Designing a minibinder against a bacterial YbjN domain-containing protein

A lone histidine stood among the leucines and valines of a helix in the target, a bacterial YbjN domain-containing protein. That helix, a neighbouring strand and the hydrophobic N-terminal helix formed the site for an 85-residue minibinder. Nothing here was measured; structures and binding outcomes alike were computational predictions.

Target sequence: MRWLLVGVLGVVAGLNAAAQSSIAPSRTPHADPRVAQVLDAGSIRYSIDDDGDYRIINRIDSTRTQLCLVLSRTSTYGKIEVRDVISVAYKIAGDLPVRLMQRLLEQNSRTKIGAWAIQHEGDWTIVLFRTQIAADAELLPLLHAVLVVTMTADELEMELTGTDEY

Starting binder sequence: MDEELKEMIEMFSDNKDQTFKRLKRRGVPDKFKSIFNADSLSPDELIELVEELIKEIFKSDDGVFDIQVFMMMIYILVKLVEKLK

Computed backbone of the complex, before any changes:
Amino acid sequence: MRWLLVGVLGVVAGLNAAAQSSIAPSRTPHADPRVAQVLDAGSIRYSIDDDGDYRIINRIDSTRTQLCLVLSRTSTYGKIEVRDVISVAYKIAGDLPVRLMQRLLEQNSRTKIGAWAIQHEGDWTIVLFRTQIAADAELLPLLHAVLVVTMTADELEMELTGTDEY
Amino acid sequence: MDEELKEMIEMFSDNKDQTFKRLKRRGVPDKFKSIFNADSLSPDELIELVEELIKEIFKSDDGVFDIQVFMMMIYILVKLVEKLK
């Protein structure tokens, strides 16, 4: 019992203590420092892309990873400022099949947080799962969003590609 | 119980059934397979599992966030709180 409390507290304390010293030098002109401060406090490894978005590579099992993006750009509506957290699940040339679009929309109606969306990139249709958090969300809401989009995106990718070997 | 830990457990407890399904479908390393029988484990056994999961999180410091271990740890913490009530 005491060991559990020390172990759990050690994880929380380790996340908070180590992160403050890991911020990279200033090559990130569009990166929102609020995200870095939270990820560093949690000792979450990340890279910042050319758009200033935070890339988190998540290990899903012993052989698979999934990319998650925490966007630096925010959206504001009145007093509410939100940040997108996304993960790409699938990419296809041309339009999505109607059955796939229906499957995505039906899941959206059941989802407590986040939704499927598509984006077009040239002739490609990109399927991604997106959720929003407070722009100044602390570590636990941020990690919850990362978990949600990462696992949801991987699950669709596995469904569509049939690559689940377990 | 630490207030941050309480918030974490509450946030994830609504998702525990989905977390169980995710872990079950993908499998886990052999040394953690007892999580699938968590209801049969004593509080001390659950505590031992959490200790091993914490060690595993720190082993994975290769620039990759181990979300599988995170899911296992949260699931077991939720089950431990249920047993201690």

At the outset, the binder's first helix lay along target Leu140, His144 and Met151. Binder residues 65 to 68, running from a loop into the fourth helix, made backbone hydrogen bonds with the target strand at Ile57 and Arg59, while the third and fourth helices met the target's N-terminal helix. Each trial applied two script-chosen changes to the best binder so far, the working design.

The first trial put leucine in place of Asn15 and phenylalanine in place of Arg22, and the variant was predicted to bind far more strongly than the starting design. Both sat on the first helix. Leu15 traded a hydrogen bond to target His144 for packing against that ring and Val148. Phe22 gave up a salt bridge to target Glu155, kept Met151 and reached Ile60. This largely nonpolar patch probably suited hydrophobic partners, though neither change could be credited alone. Both were carried forward.

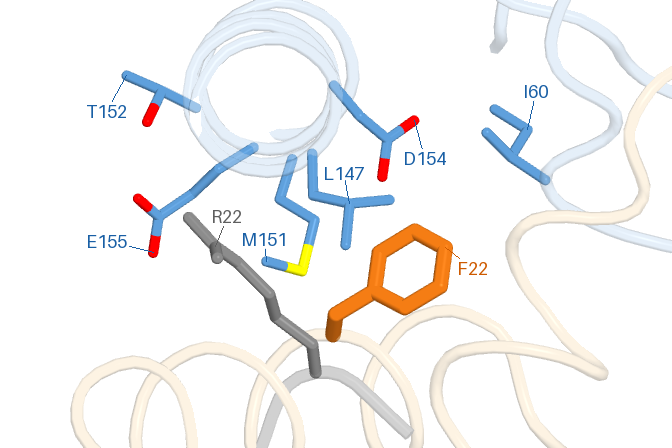
Phenylalanine (orange) in place of binder Arg22 (gray), with target residues including Ile60, Met151 and Glu155 in blue. These views use one predicted model apiece and draw its polar contacts as dashes; the text goes by what most predictions agree on, which may be fewer bonds.

Per the model, glutamate in place of Leu15 with tyrosine in place of Phe58 severely impaired recognition of the target. Glu15 still lay against target His144 and Val148, and Tyr58, on the third helix, still met target Val11. With the partners unchanged, a plausible cost was holding a carboxylate against a nonpolar surface. The working design stood.

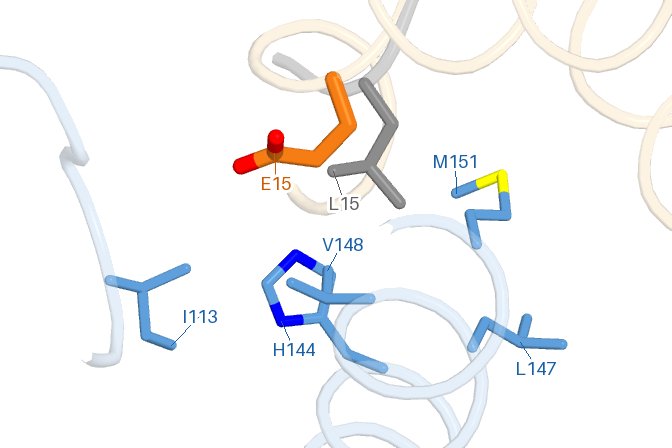
Glutamate in place of binder Leu15, with target His144, Leu147, Val148 and Met151.

Next came a binder carrying valine in place of Met11 and phenylalanine in place of Ile67, which outperformed the working design in predicted binding. The shorter valine, on the first helix, kept target Leu140 and His144 but released Pro141. Phe67 preserved the backbone hydrogen bond to target Arg59 and the contacts with Asn58, Leu147 and Thr150, while exchanging Ile60 for Met151. Its ring may have better filled the space between strand and helix. Both changes joined the working design.

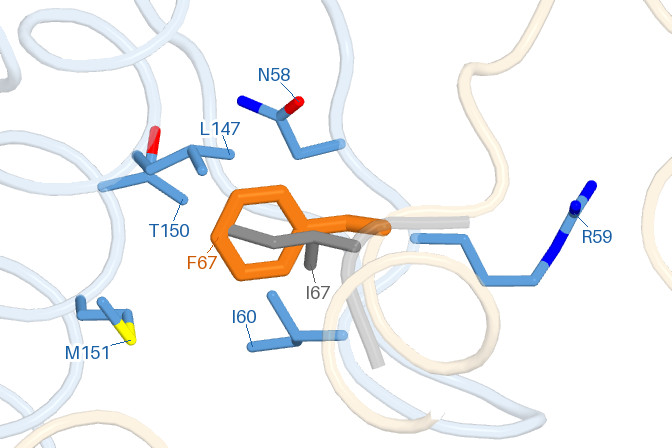
Phenylalanine in place of binder Ile67, with target Asn58, Arg59, Leu147, Thr150 and Met151.

Aspartate in place of both Glu7 and Phe67 was worth a look, because it greatly weakened modelled binding. Asp7, on the first helix, only grazed target Leu140. Asp67 retained the backbone bond to target Arg59 but lost Thr150 and Met151, suggesting that backbone pairing could not make up for a short, charged side chain in a hydrophobic groove. Neither was kept.

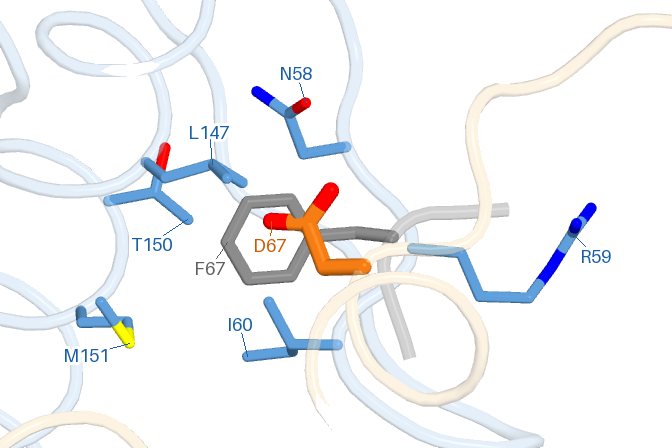
Aspartate in place of binder Phe67, with target Asn58, Arg59, Leu147, Thr150 and Met151.

With phenylalanine in place of both Arg26 and Met73, the variant was predicted to bind less strongly than the working design. Arg26, on the first helix, had rested on target Ile60 and formed salt bridges with Asp61 and Asp154; the ring moved to target Glu155 and Met158. On the fourth helix, position 73 switched from target Val11 to Val8. Losing the salt bridges may have been the cost, and the pair was dropped.

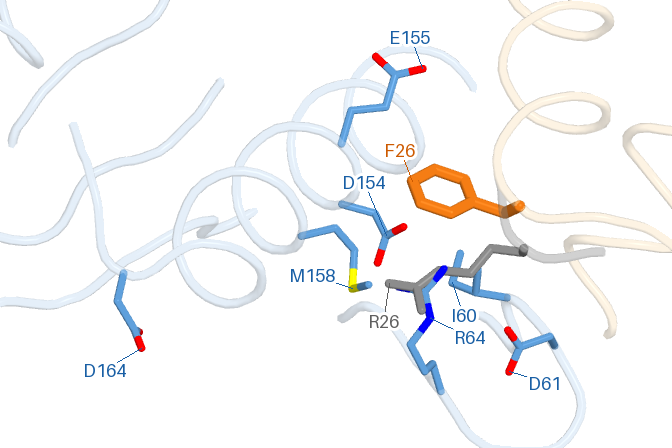
Phenylalanine in place of binder Arg26, with target Asp61, Asp154, Glu155 and Met158.

According to the model, phenylalanine in place of Leu5 with lysine in place of Arg26 badly impaired recognition. Lys26 kept both salt bridges, although binder Phe22 and Arg25 stopped packing against target Asp154. Phe5, early in the first helix, held the target's own Leu5 but lost Val8. Arginine's broad guanidinium group might have mattered beyond its charge, but these modest differences did not explain so large a decline. Neither change was retained.

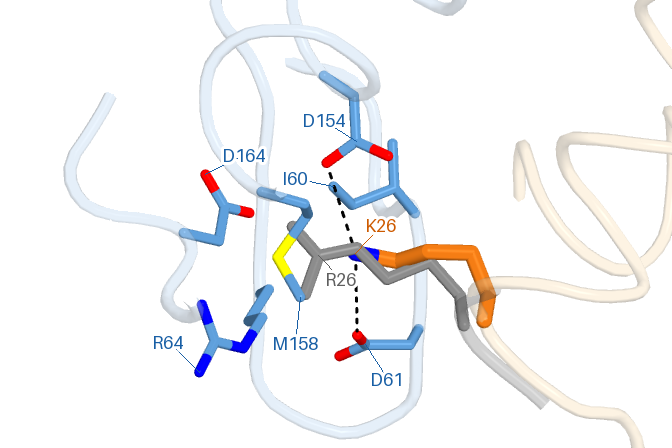
Lysine in place of binder Arg26, with target Ile60, Asp61, Arg64 and Asp154.

A binder carrying glutamate in place of Asp14 and alanine in place of Leu77 underperformed the working design in computed binding. Asp14, on the first helix, had hydrogen-bonded to target His144, whereas the longer glutamate found no lasting partner. Ala77, on the fourth helix, no longer reached target Val8. Either loss could have been responsible, and both changes were discarded.

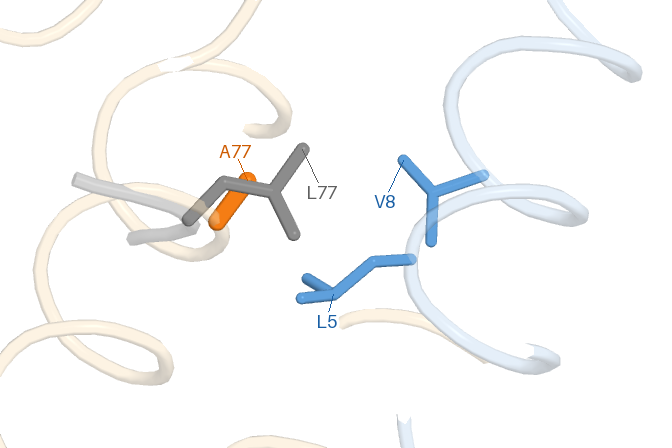
Alanine in place of binder Leu77, with target Leu5 and Val8.

Glutamate in place of Leu15 with isoleucine in place of Val50 deserved attention, because it sharply reduced predicted binding. Glu15 gained a salt bridge to target Lys112 and kept Val148, but surrendered His144, Leu147 and Met151. Ile50, on the third helix, touched target Leu4 as before. Glutamate at 15 had now fared badly alongside two different changes, which pointed to a need for hydrophobic packing there. The working design stayed.

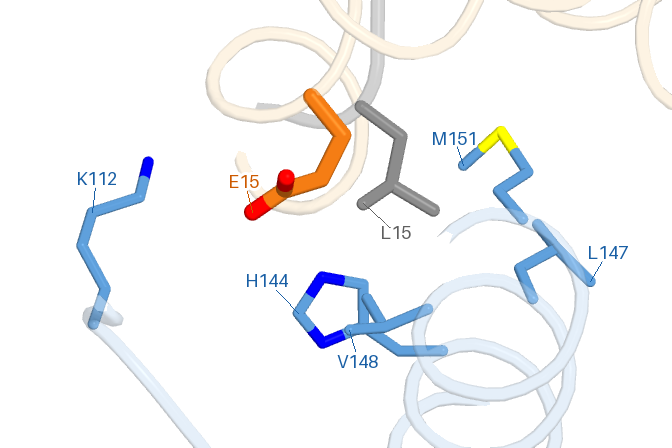
Glutamate in place of binder Leu15, with target Lys112, His144, Val148 and Met151.

Binding was next assessed for valine in place of Phe22 and proline in place of Asp61, and was predicted to be weaker than the working design's. Val22 touched target Met151 and Glu155 but fell short of Ile60 and Asp154. In the loop, Pro61 lost a glancing contact with target Arg45, and binder Asp62 lost its salt bridge to target Arg59. Shorter reach or a stiffened loop could each have contributed. Neither change survived.

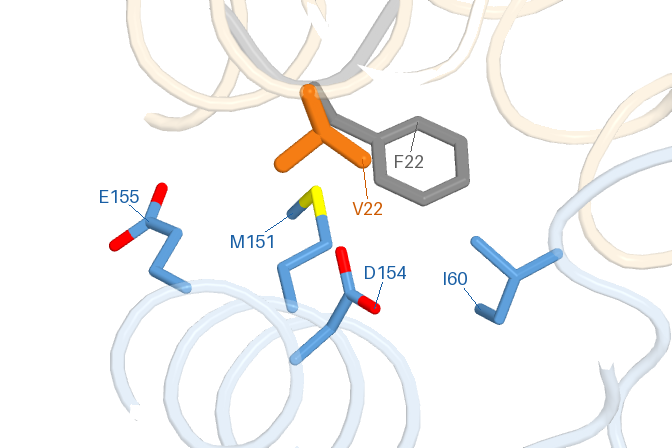
Valine in place of binder Phe22, with target Ile60, Met151, Asp154 and Glu155.

In the model, tryptophan in place of Leu15 with leucine in place of Phe22 greatly impaired recognition. Trp15 kept all of leucine's partners and hydrogen-bonded to target His144, but binder Asp14 and Gln18 lost their hydrogen bonds to target His144 and Thr152. Leu22 retained only target Met151. The indole may have crowded its neighbours while leucine covered too little surface. Both were set aside.

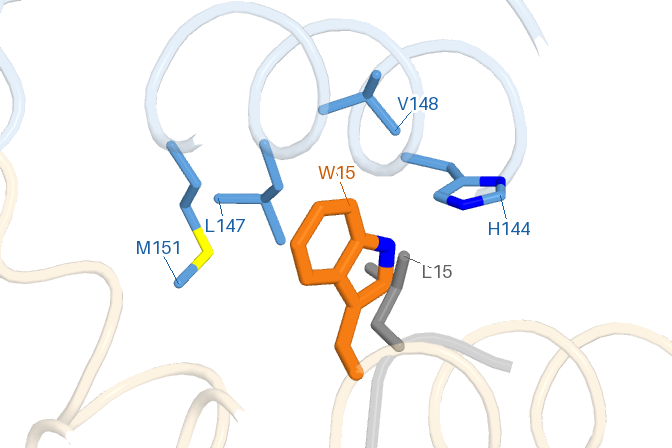
Tryptophan in place of binder Leu15, with target His144, Leu147, Val148 and Met151.

The binder with alanine in place of Ile57 and isoleucine in place of Phe65 fell below the working design in predicted binding. Ala57, on the third helix, still met target Val11. Phe65 had lain against target Ile44 and Asn58 and paired its backbone with target Ile57 and Arg59; Ile65 did none of this. The ring probably helped seat the loop against the strand. Neither change was adopted.

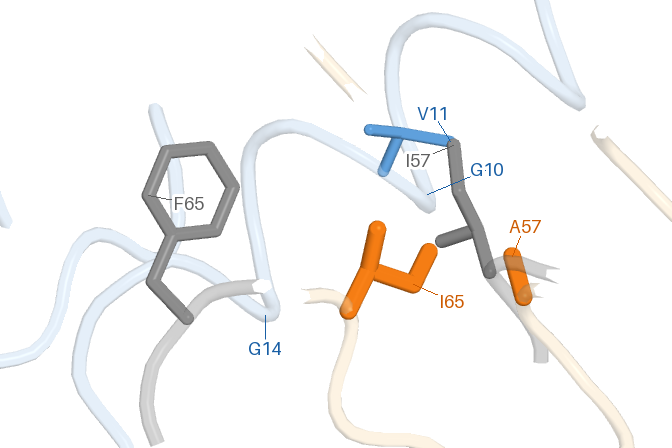
Isoleucine in place of binder Phe65 and alanine in place of Ile57, with the old binder laid onto the new pose beside target Gly10, Val11 and Gly14.

Threonine in place of Ile47 with isoleucine in place of Phe70 merited a look, because it weakened computed binding. Ile47, on the third helix, had only brushed target Leu4, so little direct contact was lost there. Phe70, on the fourth, had linked target Val11 with Leu143 and Leu147, and isoleucine held none of them. That seemed the likelier cause, and the pair was dropped.

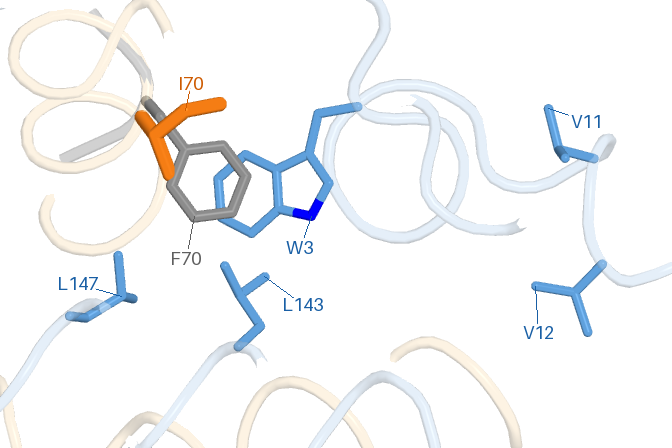
Isoleucine in place of binder Phe70, with target Val11, Leu143 and Leu147.

With methionine in place of Glu7 and arginine in place of Phe70, the variant was expected to bind far less strongly than the working design. Met7 scarcely reached target Leu140, and Arg70 abandoned the ring's contacts, merely skimming target Val12. A charged group presumably fitted poorly among these leucines and valines. The working design was unchanged.

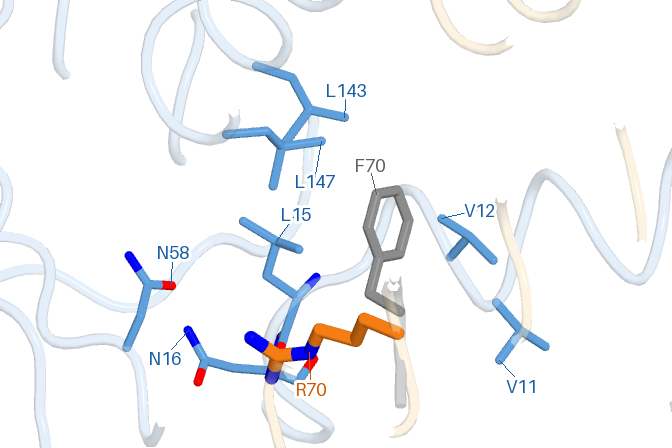
Arginine in place of binder Phe70, with target Val11, Val12, Leu143 and Leu147.

Per the model, tryptophan in place of Phe22 with valine in place of Ile54 probably left recognition about the same. Trp22 still spanned target Ile60 and Met151 and hydrogen-bonded to Asp154, which lost its salt bridge with binder Arg25. Val54, on the third helix, kept target Gly7 but lost Val8 and Val11. Position 22 appeared to accept a larger aromatic ring, though gains and losses may have cancelled. Neither change was carried forward.

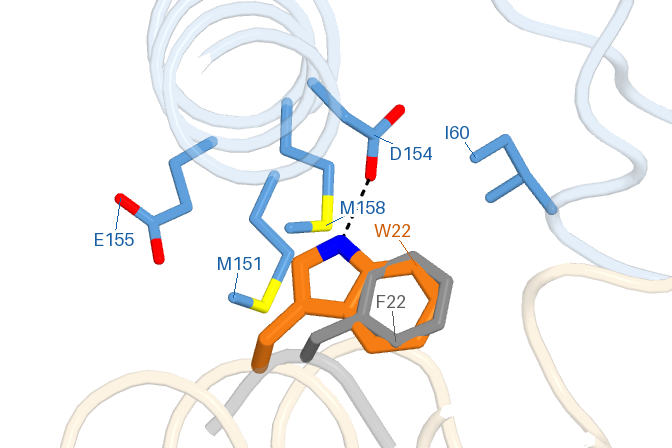
Tryptophan in place of binder Phe22, with target Ile60, Met151 and Asp154.

A binder carrying arginine in place of Gly63 and isoleucine in place of Met73 fell far behind the working design in modelled binding. It adopted a different pose, with Arg63 against target Ser43 and position 73 parted from target Val11. Glycine may have allowed a loop conformation that arginine could not, but the rearrangement made individual contacts hard to interpret. Both were discarded.

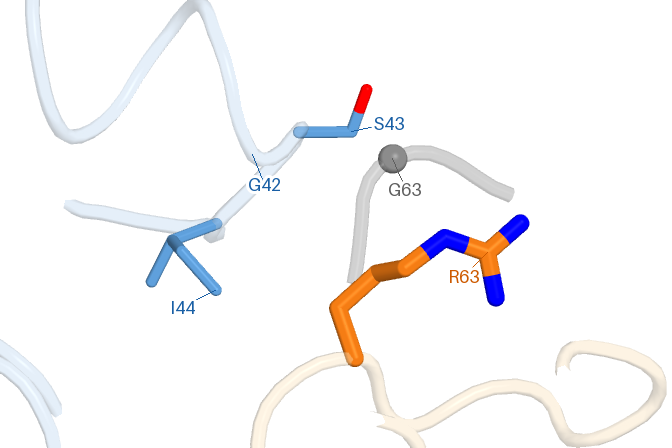
Arginine in place of binder Gly63, with the old binder laid onto the new pose beside target Gly42, Ser43 and Ile44.

Alanine in place of Ile9 with isoleucine in place of Val78 was worth a look, because it improved predicted binding. Neither position, on the first and fourth helices respectively, made lasting contact with the target before or after. Elsewhere, binder Phe58 gained target Val8 while binder Met8 lost it, and binder Val11 left target His144. The contacts did not explain the gain; altered packing within the binder was one possibility. Both changes entered the working design.

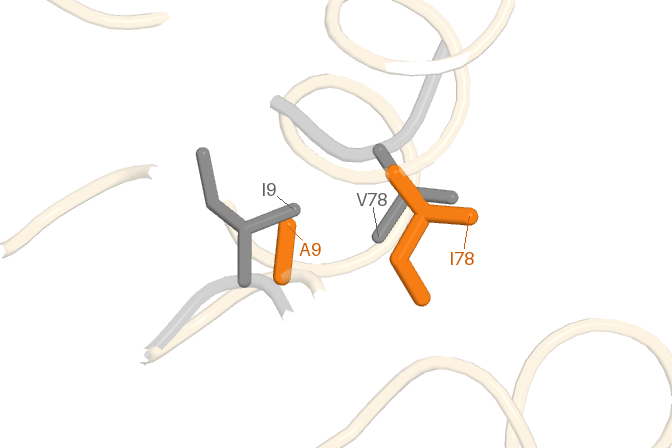
Alanine in place of binder Ile9 and isoleucine in place of Val78, with no target residue near enough to draw.

With aspartate in place of both Phe58 and Phe65, the variant was predicted to bind much less strongly than the working design. Asp58 let go of target Val8. Asp65 formed a salt bridge with target Arg59 but lost Ile44, Ile56 and the backbone pairing, and the pose shifted. A new charge pair apparently could not replace the packing and strand contacts. Neither was kept.

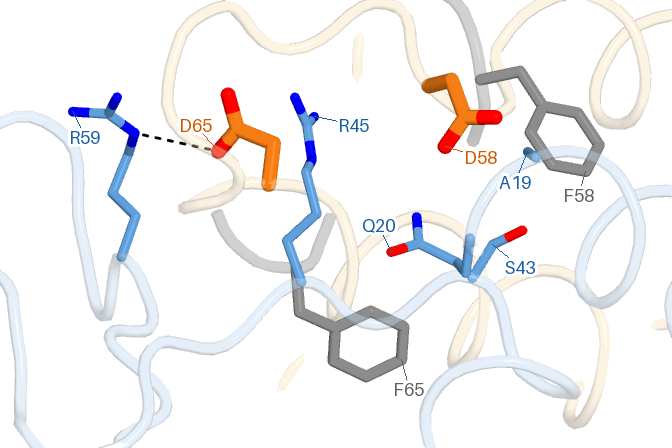
Aspartate in place of binder Phe58 and Phe65, with the old binder laid onto the new pose beside target Ser43, Arg45 and Arg59.

By the model's account, isoleucine in place of Phe12 with tyrosine in place of Arg26 severely impaired recognition. Phe12, on the first helix, had covered target Leu140, Leu143, His144 and Leu147; isoleucine reached only Leu140. Tyr26 hydrogen-bonded to target Asp154 but could form neither salt bridge, and the binder shifted. Either change might have loosened the helix's hold, and both were dropped.

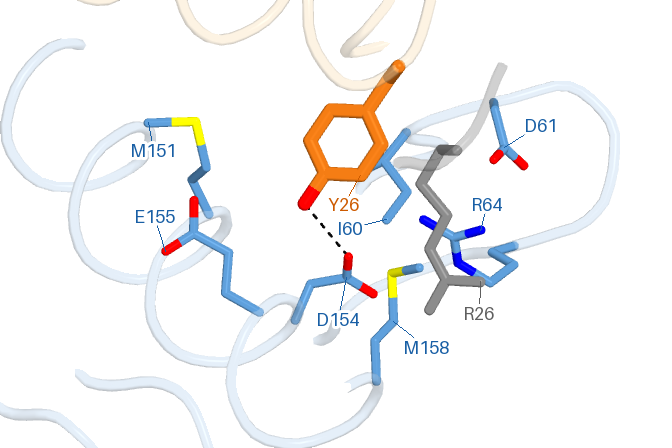
Tyrosine in place of binder Arg26, with target Ile60, Asp61, Arg64, Met151 and Asp154.

The best design overall was therefore that of the sixteenth trial, carrying Ala9, Val11, Leu15, Phe22, Phe67 and Ile78. It was predicted to bind far better than the starting design, with a confidently modelled interface.

Final binder sequence: MDEELKEMAEVFSDLKDQTFKFLKRRGVPDKFKSIFNADSLSPDELIELVEELIKEIFKSDDGVFDFQVFMMMIYILIKLVEKLK

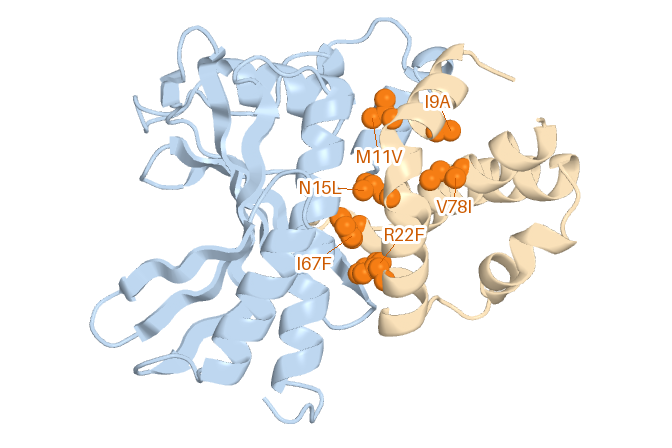
The whole final complex, with the target pale blue, the binder pale orange and side chains that differ from the start as orange spheres.

Because changes came in pairs, preferences at single positions remained inferences. The predictions favored hydrophobic cover along the target helix from Leu140 to Met151, supplied by leucine at binder position 15, phenylalanine at 12, 67 and 70, and an aromatic ring at 22 long enough to reach target Ile60. They also favored backbone pairing with target Ile57 and Arg59, supported by binder Phe65 and perhaps Gly63. Around this core, they preferred binder Arg26 between target Asp61 and Asp154, binder Asp14 beside target His144, and nonpolar side chains facing the target's N-terminal helix. They argued against charges at binder positions 15, 65, 67 and 70, even where a salt bridge formed, against replacing Arg26, and against trading the central aromatic rings for smaller aliphatic side chains.